A binder for this site has a mixed chemical problem to solve. The surface combines a helical stretch, where acidic and basic side chains lie beside hydrophobic ones, with a loop that offers backbone groups and aromatic rings. Any polar group the binder covers gives up water and needs a partner in return.

The target is the peroxide stress protein YaaA from Acinetobacter baumannii, possibly just one domain of it: YSSNMYGDEIYLCNKADEYYKSVNEKKIKAEIVKPVFLDQKNGKYKVISFYAKKARGLMARFIIENQLNKAEDIKAFNTEGYYFDADNSSAKELVFKRDEQ

The starting binder is a nanobody of 119 residues: QVQLVESGGGLVQPGGSLRLSCAASGFTFGAYYMYWVRQAPGKGPEWLSHMFRSGSGKKYTDSVKGRFTISRDNAKNTLYLQMNSLKPDDTAVYYCVAFENGRHRREYWGQGTQVTVSS

The predicted pose of the binder on its target:
Amino acid sequence: YSSNMYGDEIYLCNKADEYYKSVNEKKIKAEIVKPVFLDQKNGKYKVISFYAKKARGLMARFIIENQLNKAEDIKAFNTEGYYFDADNSSAKELVFKRDEQ
Amino acid sequence: QVQLVESGGGLVQPGGSLRLSCAASGFTFGAYYMYWVRQAPGKGPEWLSHMFRSGSGKKYTDSVKGRFTISRDNAKNTLYLQMNSLKPDDTAVYYCVAFENGRHRREYWGQGTQVTVSS
């Protein structure tokens, strides 16, 4: 219950804040972040739409299973070979990379 | 150089309490996830509890839920496991583990601390 995804953004909130979000969006106390998933192809990191869509699903599962409600903690996401790229991330945009096989 | 040092183990009677500490040093600020594992004699390692850097995302295995509490003091870079209502089945070596996420993912282990629950 700690978050939902709306398009390419994640709303991180506790159980009570999720209830307020479904009833009154103007009173939502949520941390909003955009995860960006890059896959390496031919030595270059880029968004590959099919993989990015799957990665957003994996991220949503990671957040729900661990009841996460802070952007700092989703930086621990490393499912299916993704890792956090601190150098190219910001407070609101979290970049995750996966190296090619 | 990363080091994890567990302390607070010892001999305690059934129903007693212990608080384990794990002092971490040599980290950059990249440790996003820490957890406790125990290994009883003749058994494989058992994950007990984890927590994320911010204090959210606490989880417990069923056998310790309600009895053990994980916590963290980021100013001291120390992880804790408060163990209450201890049972003989809790006898084990307890390990602290830290996970550092990044391209070169690393998992660091302490040397362990013995907990013995006996009459």
């Amino acid at each position: 219950y700690s978050s939902n995804m709306y398009g390419d953004e994640i709303y991180l909130c506790n159980k009570a804040d999720e209830y307020y979000k479904s009833v009154n969006e103007k009173k939502i106390k949520a941390e909003i972040v955009k995860p960006v998933f890059l896959d390496q192809k031919n030595g270059k990191y880029k968004v590959i739409s099919f993989y990015a869509k799957k990665a957003r699903g994996l991220m949503a599962r990671f957040i729900i299973e661990n009841q996460l409600n802070k952007a700092e903690d989703i930086k621990a996401f490393n499912t299916e070979g993704y890792y956090f790229d601190a150098d190219n991330s910001s407070a609101k945009e979290l970049v995750f990379k996966r190296d090619e096989q | 150089q990363v080091q994890l040092v567990e302390s607070g183990g010892g001999l305690v009677q059934p129903g007693g309490s212990l608080r384990l500490s794990c002092a971490a040093s040599g980290f950059t600020f990249g440790a996003y996830y820490m957890y406790w594992v125990r290994q009883a004699p003749g058994k494989g390692p058992e994950w007990l509890s984890h927590m994320f850097r911010s204090g959210s995302g606490k989880k417990y295995t069923d056998s310790v839920k309600g009895r053990f509490t994980i916590s963290r003091d980021n100013a001291k870079n120390t992880l804790y496991l408060q163990m209450n209502s201890l049972k003989p089945d809790d006898t084990a070596v307890y390990y602290c583990v830290a996970f550092e996420n990044g391209r070169h993912r690393r998992e660091y282990w302490g040397q362990g601390t013995q907990v013995t629950v006996s009459s």

Residues are numbered sequentially along each chain, not by an antibody scheme, and belong to the binder unless marked as the target's. Every structure and binding verdict here comes from computation, not experiment.

At the outset, CDR2 lies against the target's helical stretch, around N66 and D73, while CDR3 follows the target loop from F77 to F84. Each candidate is built on the current lead, initially this starting nanobody, and compared with it.

The first candidate carries F52->Y, S54->G and G57->K, all in CDR2. F52 nestles among target F62, N66, L68, D73 and A76; S54 rests on target K70 and hydrogen-bonds to D73; G57 only grazes the target. The result is a large predicted loss. No reliable binding arrangement emerges, so there are no new contacts to read and no single mutation to blame.

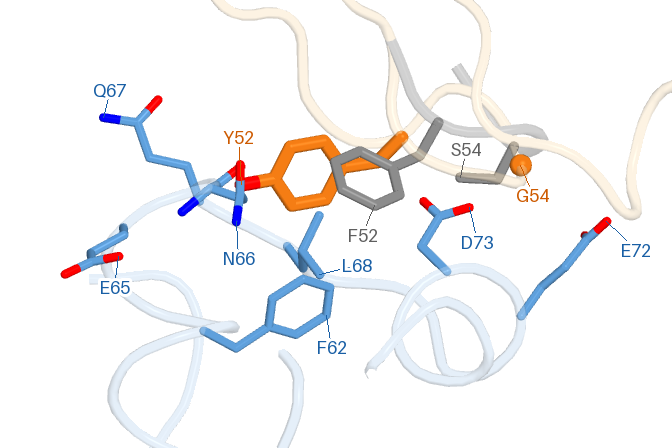
F52->Y and S54->G overlaid on the earlier pose near target F62, N66 and D73, with old side chains gray, new ones orange and target residues blue. The close-ups each come from a single predicted structure, whose polar contacts are dashed; some don't hold up in repeat predictions, and the text doesn't count them.

Next come R53->P and G57->S in CDR2, with G102->V in CDR3. R53 forms a salt bridge with target E72 and a backbone hydrogen bond to target D73, while both glycines make only glancing contact. The modelled interface improves greatly, and this becomes the current lead.

P53 now packs against target D73, and S57 hydrogen-bonds to the backbone of target N66. H50 loses its bond to that asparagine, but K59 reaches the backbone of target E65, and N101 pairs backbone to backbone with target F84. V102 still makes little contact. Proline and the replacement of two flexible glycines may steady the loops, though the credit belongs to the three together.

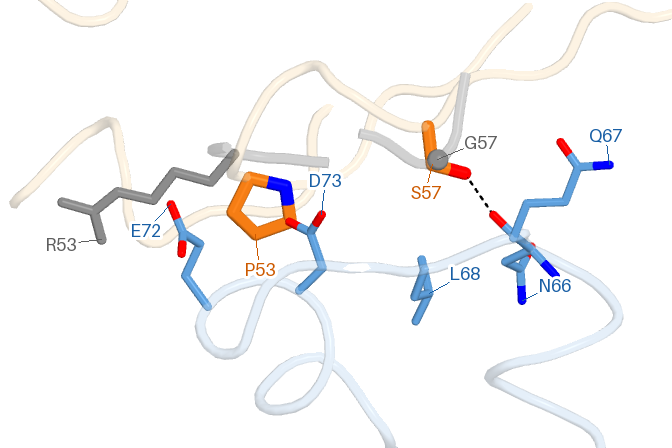
R53->P and G57->S beside target N66, E72 and D73.

S56->D is tested alone, replacing a CDR2 serine that hydrogen-bonds to target N69 and D73. The prediction is essentially unchanged, and the lead keeps its serine. The aspartate makes a salt bridge with target K70, while S54 loses touch with that lysine. An ion pair apparently just repays the contacts given up.

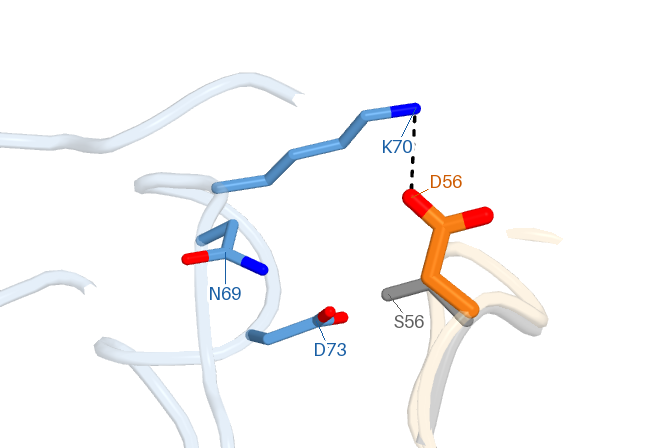
S56->D with target N69, K70 and D73.

Another candidate combines S57->N, K59->L and R103->Y. S57 and K59 bond to the backbone of target N66 and E65, respectively, and R103 in CDR3 lies on target Y83 while pairing with target D99. It scores far below the lead, and the model cannot place it with confidence. Disturbing polar contacts in both loops at once may be too much.

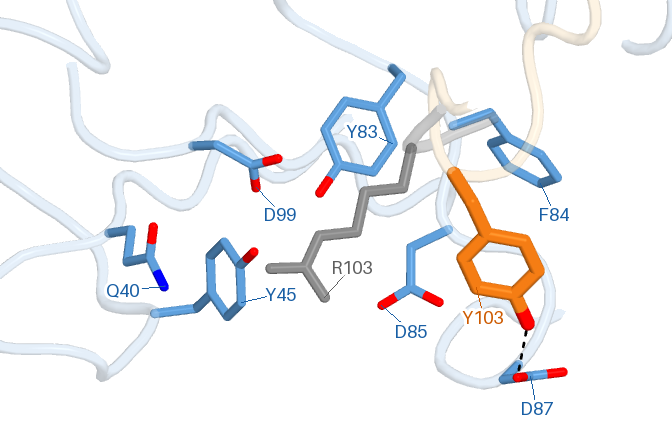
R103->Y near target Y83 and D99.

F99->L, V102->P and R105->S all alter CDR3, where F99 packs against target N78, V102 brushes target Y83 and F84, and R105 rests on target G81. The combination is expected to hurt badly. Without a dependable pose, one can only suspect that proline and the smaller side chains reshape the loop.

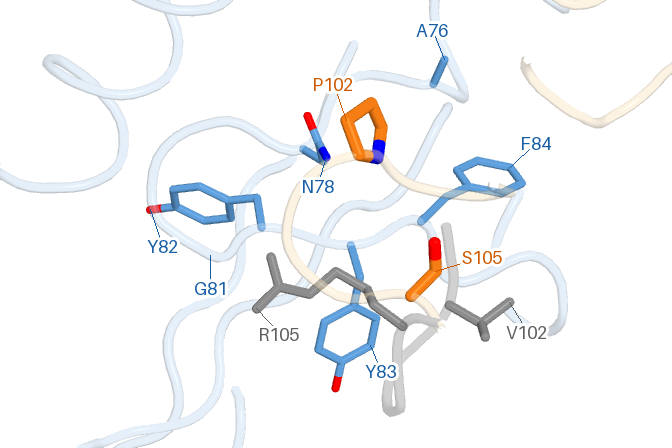
R105->S and V102->P overlaid on the earlier pose near target N78, G81 and Y83.

In CDR1, Y33->M replaces a residue with no consistent target contact. This gives a predicted gain and is carried forward. M33 merely grazes target A76, so the contacts do not explain the result; a flexible side chain may simply fit better beside the binding loops.

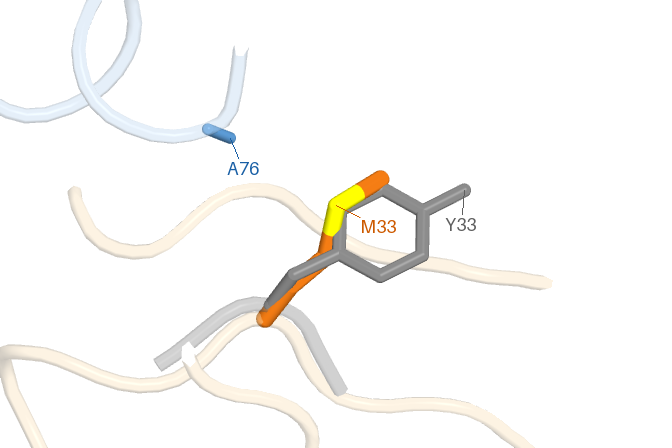
Y33->M near target A76.

S56->D returns, now with E107->L in CDR3. S56 still bonds to target N69 and D73, whereas E107 has no steady partner on the target. The pair scores above the current lead and replaces it.

D56 again forms a salt bridge with target K70, despite sitting near the like charge of target D73. P53 adds packing on target E72 and R103 on target D99, while N101 loses some. L107 makes no steady contact. Since D56 alone was neutral earlier, the benefit may come indirectly from L107 or depend on the combination, including M33.

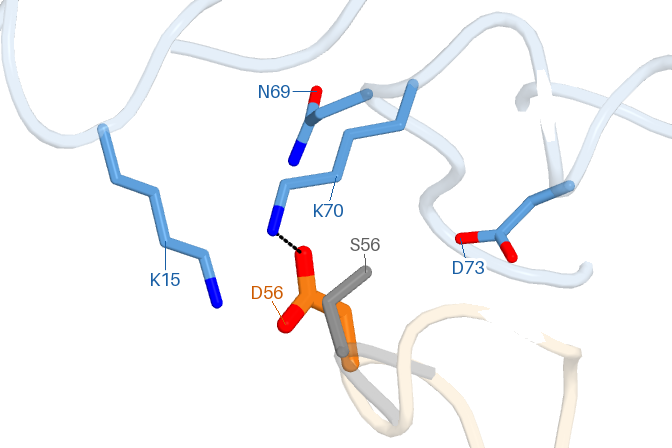
S56->D among target N69, K70 and D73.

The next candidate makes S54->R and D56->Y. S54 packs against target E72 and bonds to target D73 through both backbone and side chain; D56 pairs with target K70. The modelled interface deteriorates sharply. R54 keeps the backbone bond but not the side-chain one, and Y56 finds no lasting contact. Losing two well-matched polar interactions probably outweighs the arginine's added packing on target K70.

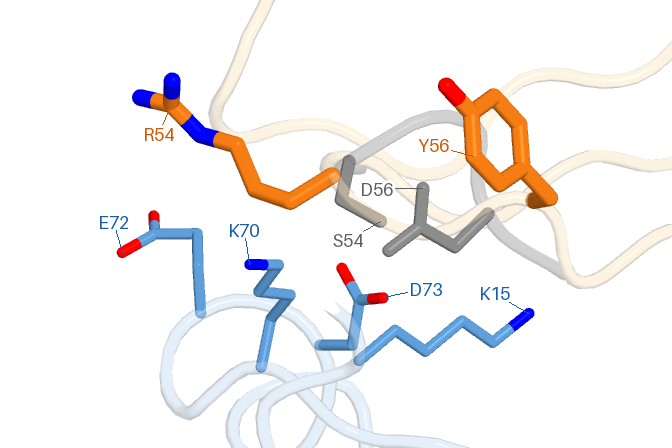
S54->R and D56->Y beside target K70, E72 and D73.

D56->S is paired with N101->S. D56 holds the salt bridge to target K70, while N101 bonds to the backbone of target K75, F77 and F84 and packs on target Y83. A predicted loss follows. S56 recovers its bonds to target N69 and D73, and S101 still reaches target F77 and F84, but no longer K75 or Y83. Serine may be too short to span this loop, although the lost salt bridge could also contribute.

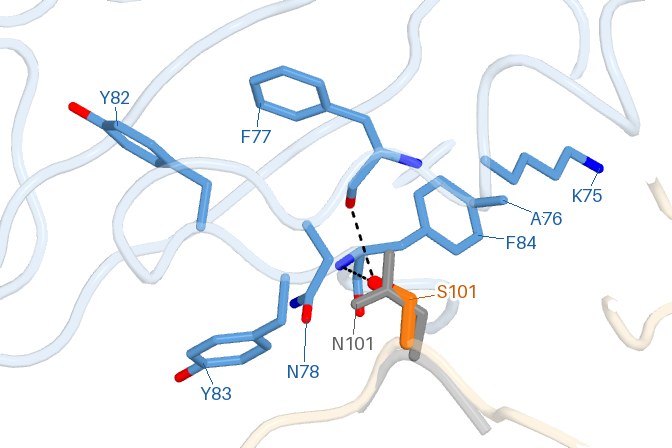
N101->S with target K75, F77, Y83 and F84.

F99->L, N101->K and R103->Y together change the CDR3 residues that cover target N78, the loop backbone, and target Y83 and D99. This candidate scores far below the lead. L99 and K101 only skim the surface, and Y103 has no stable contact. The likely cause is that CDR3 gives up its packing, hydrogen bonds and salt bridge with nothing in exchange.

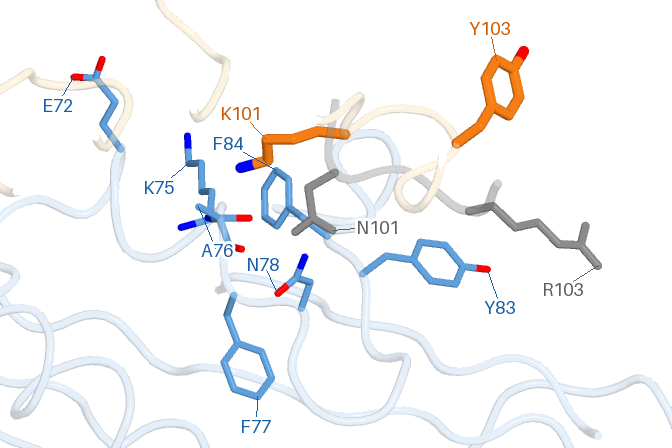
N101->K and R103->Y near target K75, F77, Y83 and F84.

Back in CDR2, S54->L and K59->V replace the hydroxyl that bonds to target D73 and the lysine that bonds to target E65 and N66. They are expected to hurt greatly. L54 packs on target K70 and E72, D56 loses its salt bridge, and V59 scarcely reaches target N66. Neither hydrocarbon side chain can supply a hydrogen bond, and leucine may also crowd D56 away.

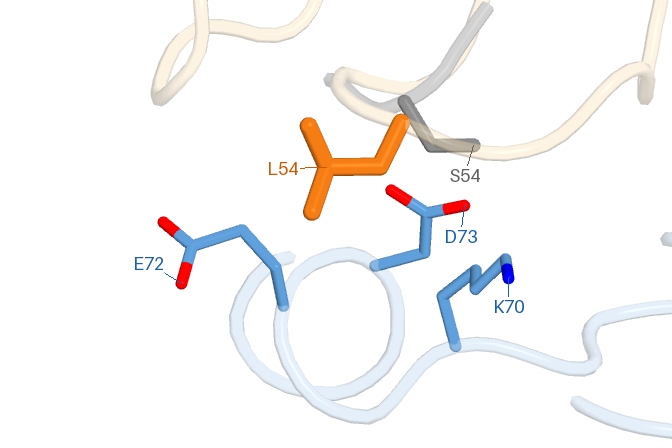
S54->L against target K70, E72 and D73.

S54->H changes only the serine that bonds to target D73. On its own, it brings a large predicted loss. Like leucine, H54 packs on target K70 and E72 and keeps just the backbone bond to D73. D56 again parts from target K70, and P53 from target E72. Being polar is apparently not enough: this position seems to need a small hydroxyl that reaches the carboxylate without displacing its neighbours.

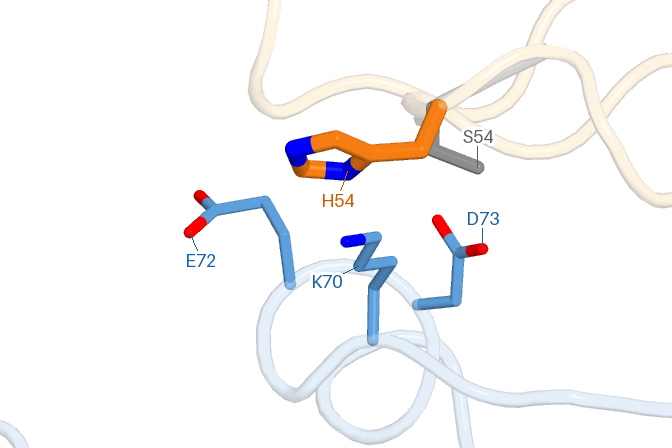
S54->H against target K70, E72 and D73.

S54->W and D56->E enlarge the partners of target D73 and K70, respectively. The candidate falls far below the lead in the scoring and has no trustworthy pose. Glutamate preserves the charge, so tryptophan is the likelier culprit given the histidine result, but the two are not separated.

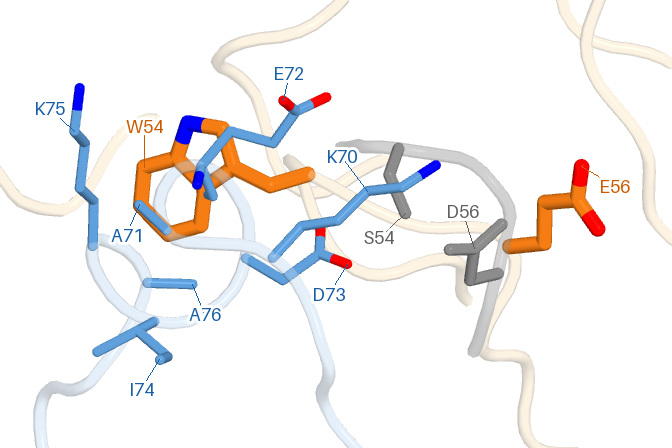
S54->W and D56->E overlaid on the earlier pose near target K70, E72 and D73.

With P53->I and S57->K, the affected contacts are proline's packing on target E72 and D73 and serine's bond to the backbone of target N66. The modelled interface deteriorates markedly. Yet I53 reaches target E72, K75 and A76, and K57 bonds to the backbone of target Q67 and packs on L68. Meanwhile K59 loses its bond to target N66, and R103 its packing on target D99. The contacts do not readily explain so large a drop; loop shape may matter more than added surface.

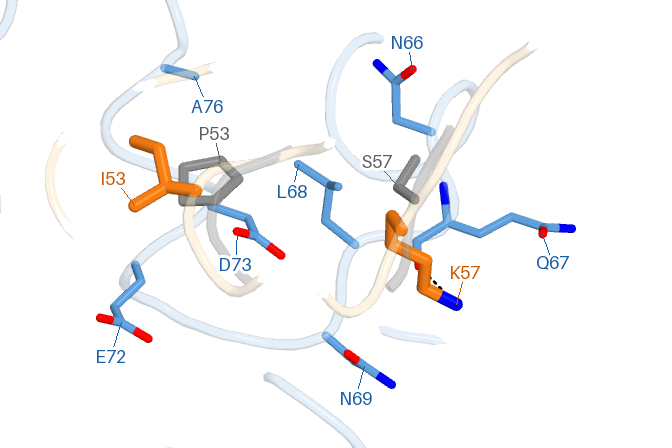
P53->I and S57->K along target N66, Q67, L68 and E72.

N101->M, V102->M and R105->T replace the asparagine bonded to the target loop's backbone and two residues that touch that loop only lightly. The predicted loss is large. M101 packs on target N78, F99 loses its contact there, and M102 and T105 remain peripheral. Methionine cannot reproduce an amide's hydrogen bonds, which plausibly accounts for much of the change.

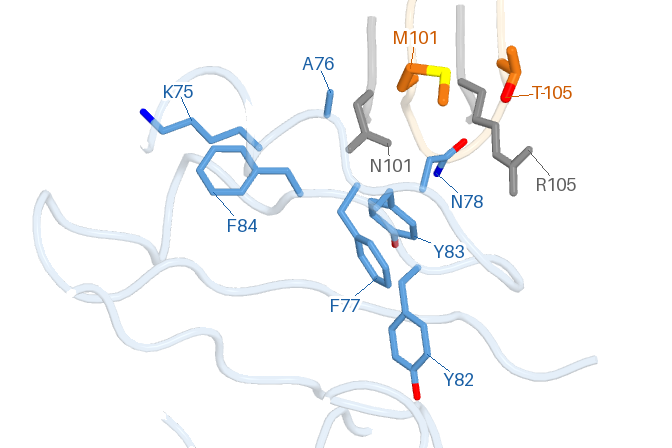
N101->M and R105->T near target K75, F77, N78 and F84.

F52->Y now appears alone, adding a hydroxyl to the ring seated among target F62, N66, L68, D73 and A76. It scores below the lead. Y52 retains all those contacts and even hydrogen-bonds to target N66, so no missing contact explains the result. Burying a hydroxyl in this partly hydrophobic patch may cost more than the bond returns.

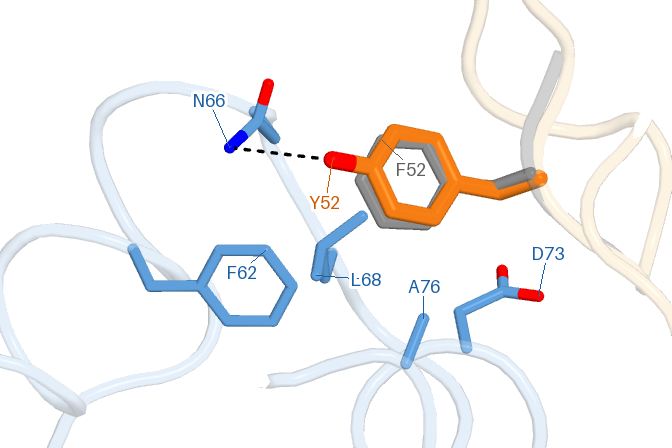
F52->Y among target F62, N66, L68, D73 and A76.

F52->Y is then joined by S57->R and R103->T, touching that same patch, the bond to target N66 and the salt bridge to target D99. The set is expected to hurt severely, and no convincing complex forms in the model. Tyrosine alone was milder, suggesting that one or both companions add to the cost.

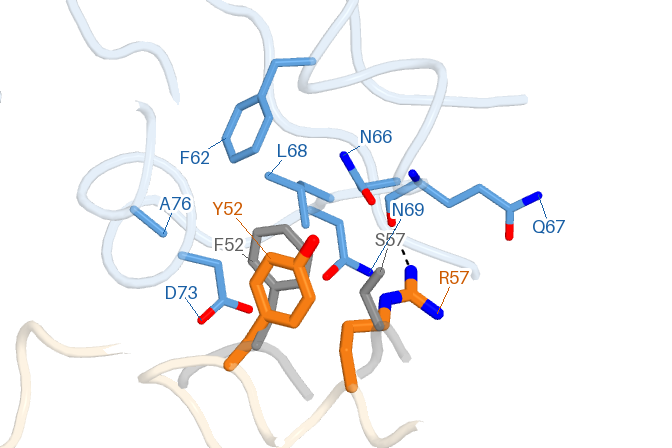
F52->Y and S57->R near target F62, N66 and L68.

S54->N, F99->Q and R103->L alter the partners of target D73, N78, and Y83 and D99, respectively. Again there is a large predicted loss, with the binder's placement left uncertain. Leucine cannot make a salt bridge and glutamine lacks a flat ring, but their shares cannot be told apart from the asparagine's.

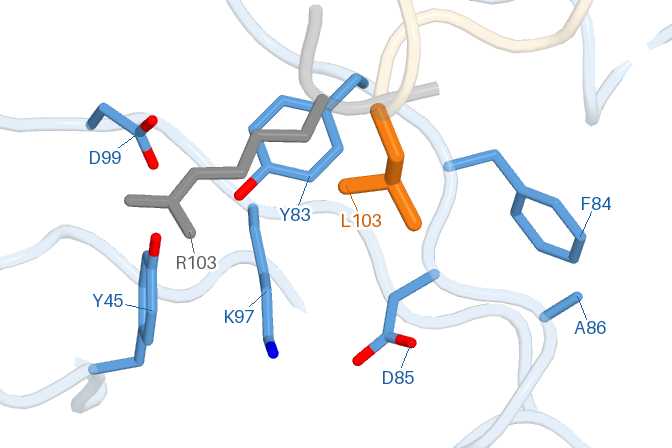
R103->L overlaid on the earlier pose near target Y83 and D99.

S54->G and R103->K remove the hydroxyl bonded to target D73 and swap the arginine paired with target D99 for another cation. The candidate scores far below the lead. G54 makes backbone bonds to target K70 and D73 but has no side chain to offer, and K103 stays on target Y83 without reaching D99. Small size at 54 and positive charge at 103 appear insufficient, at least together.

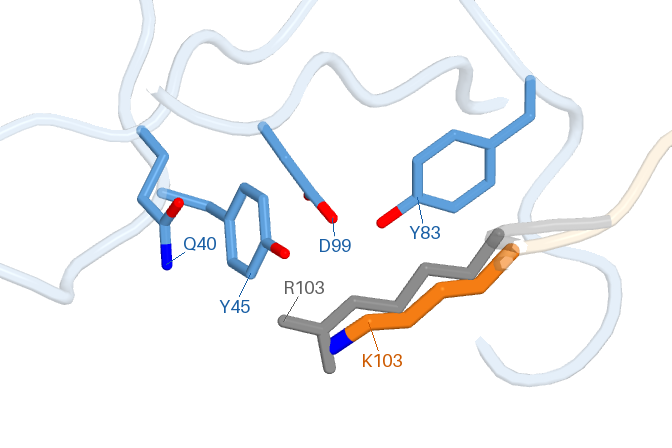
R103->K with target Y83 and D99.

The best design overall carries Y33->M, R53->P, S56->D, G57->S, G102->V and E107->L. It scores far above the start, with a confidently modelled interface: QVQLVESGGGLVQPGGSLRLSCAASGFTFGAYMMYWVRQAPGKGPEWLSHMFPSGDSKKYTDSVKGRFTISRDNAKNTLYLQMNSLKPDDTAVYYCVAFENVRHRRLYWGQGTQVTVSS

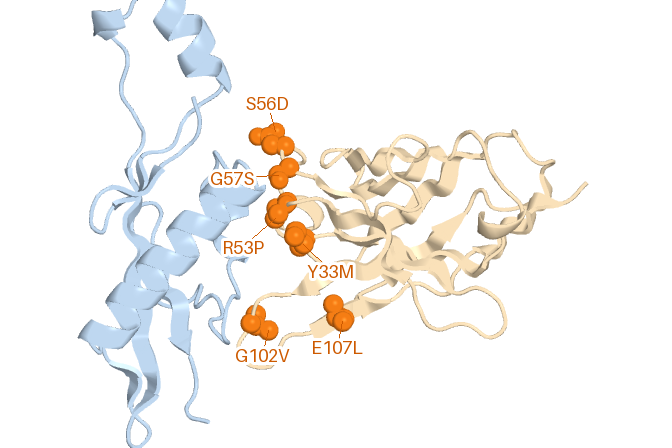
The final complex, with the target pale blue, the binder pale orange and side chains that differ from the start as orange spheres.

Against this target, the predictions favor a compact CDR2 with phenylalanine at 52 in the patch around target F62 and L68, and serine at 54 to bond with target D73. These two preferences rest on single mutations. Combined changes support proline at 53, and serine at 57 and lysine at 59 for the backbone of target N66 and E65. Aspartate at 56 suits target K70, though it brings no predicted gain alone.

In CDR3, also on evidence from combinations, the predictions favor an aromatic ring at 99 over target N78, asparagine at 101 for the loop backbone, and arginine at 103 for target Y83 and D99. Methionine at 33 is preferred to tyrosine despite its slight contact. The changes to avoid are adding a hydroxyl at 52, replacing serine 54 with anything tried here, and trading polar anchors for bulk, since extra contacts alone do not ensure a better modelled interface.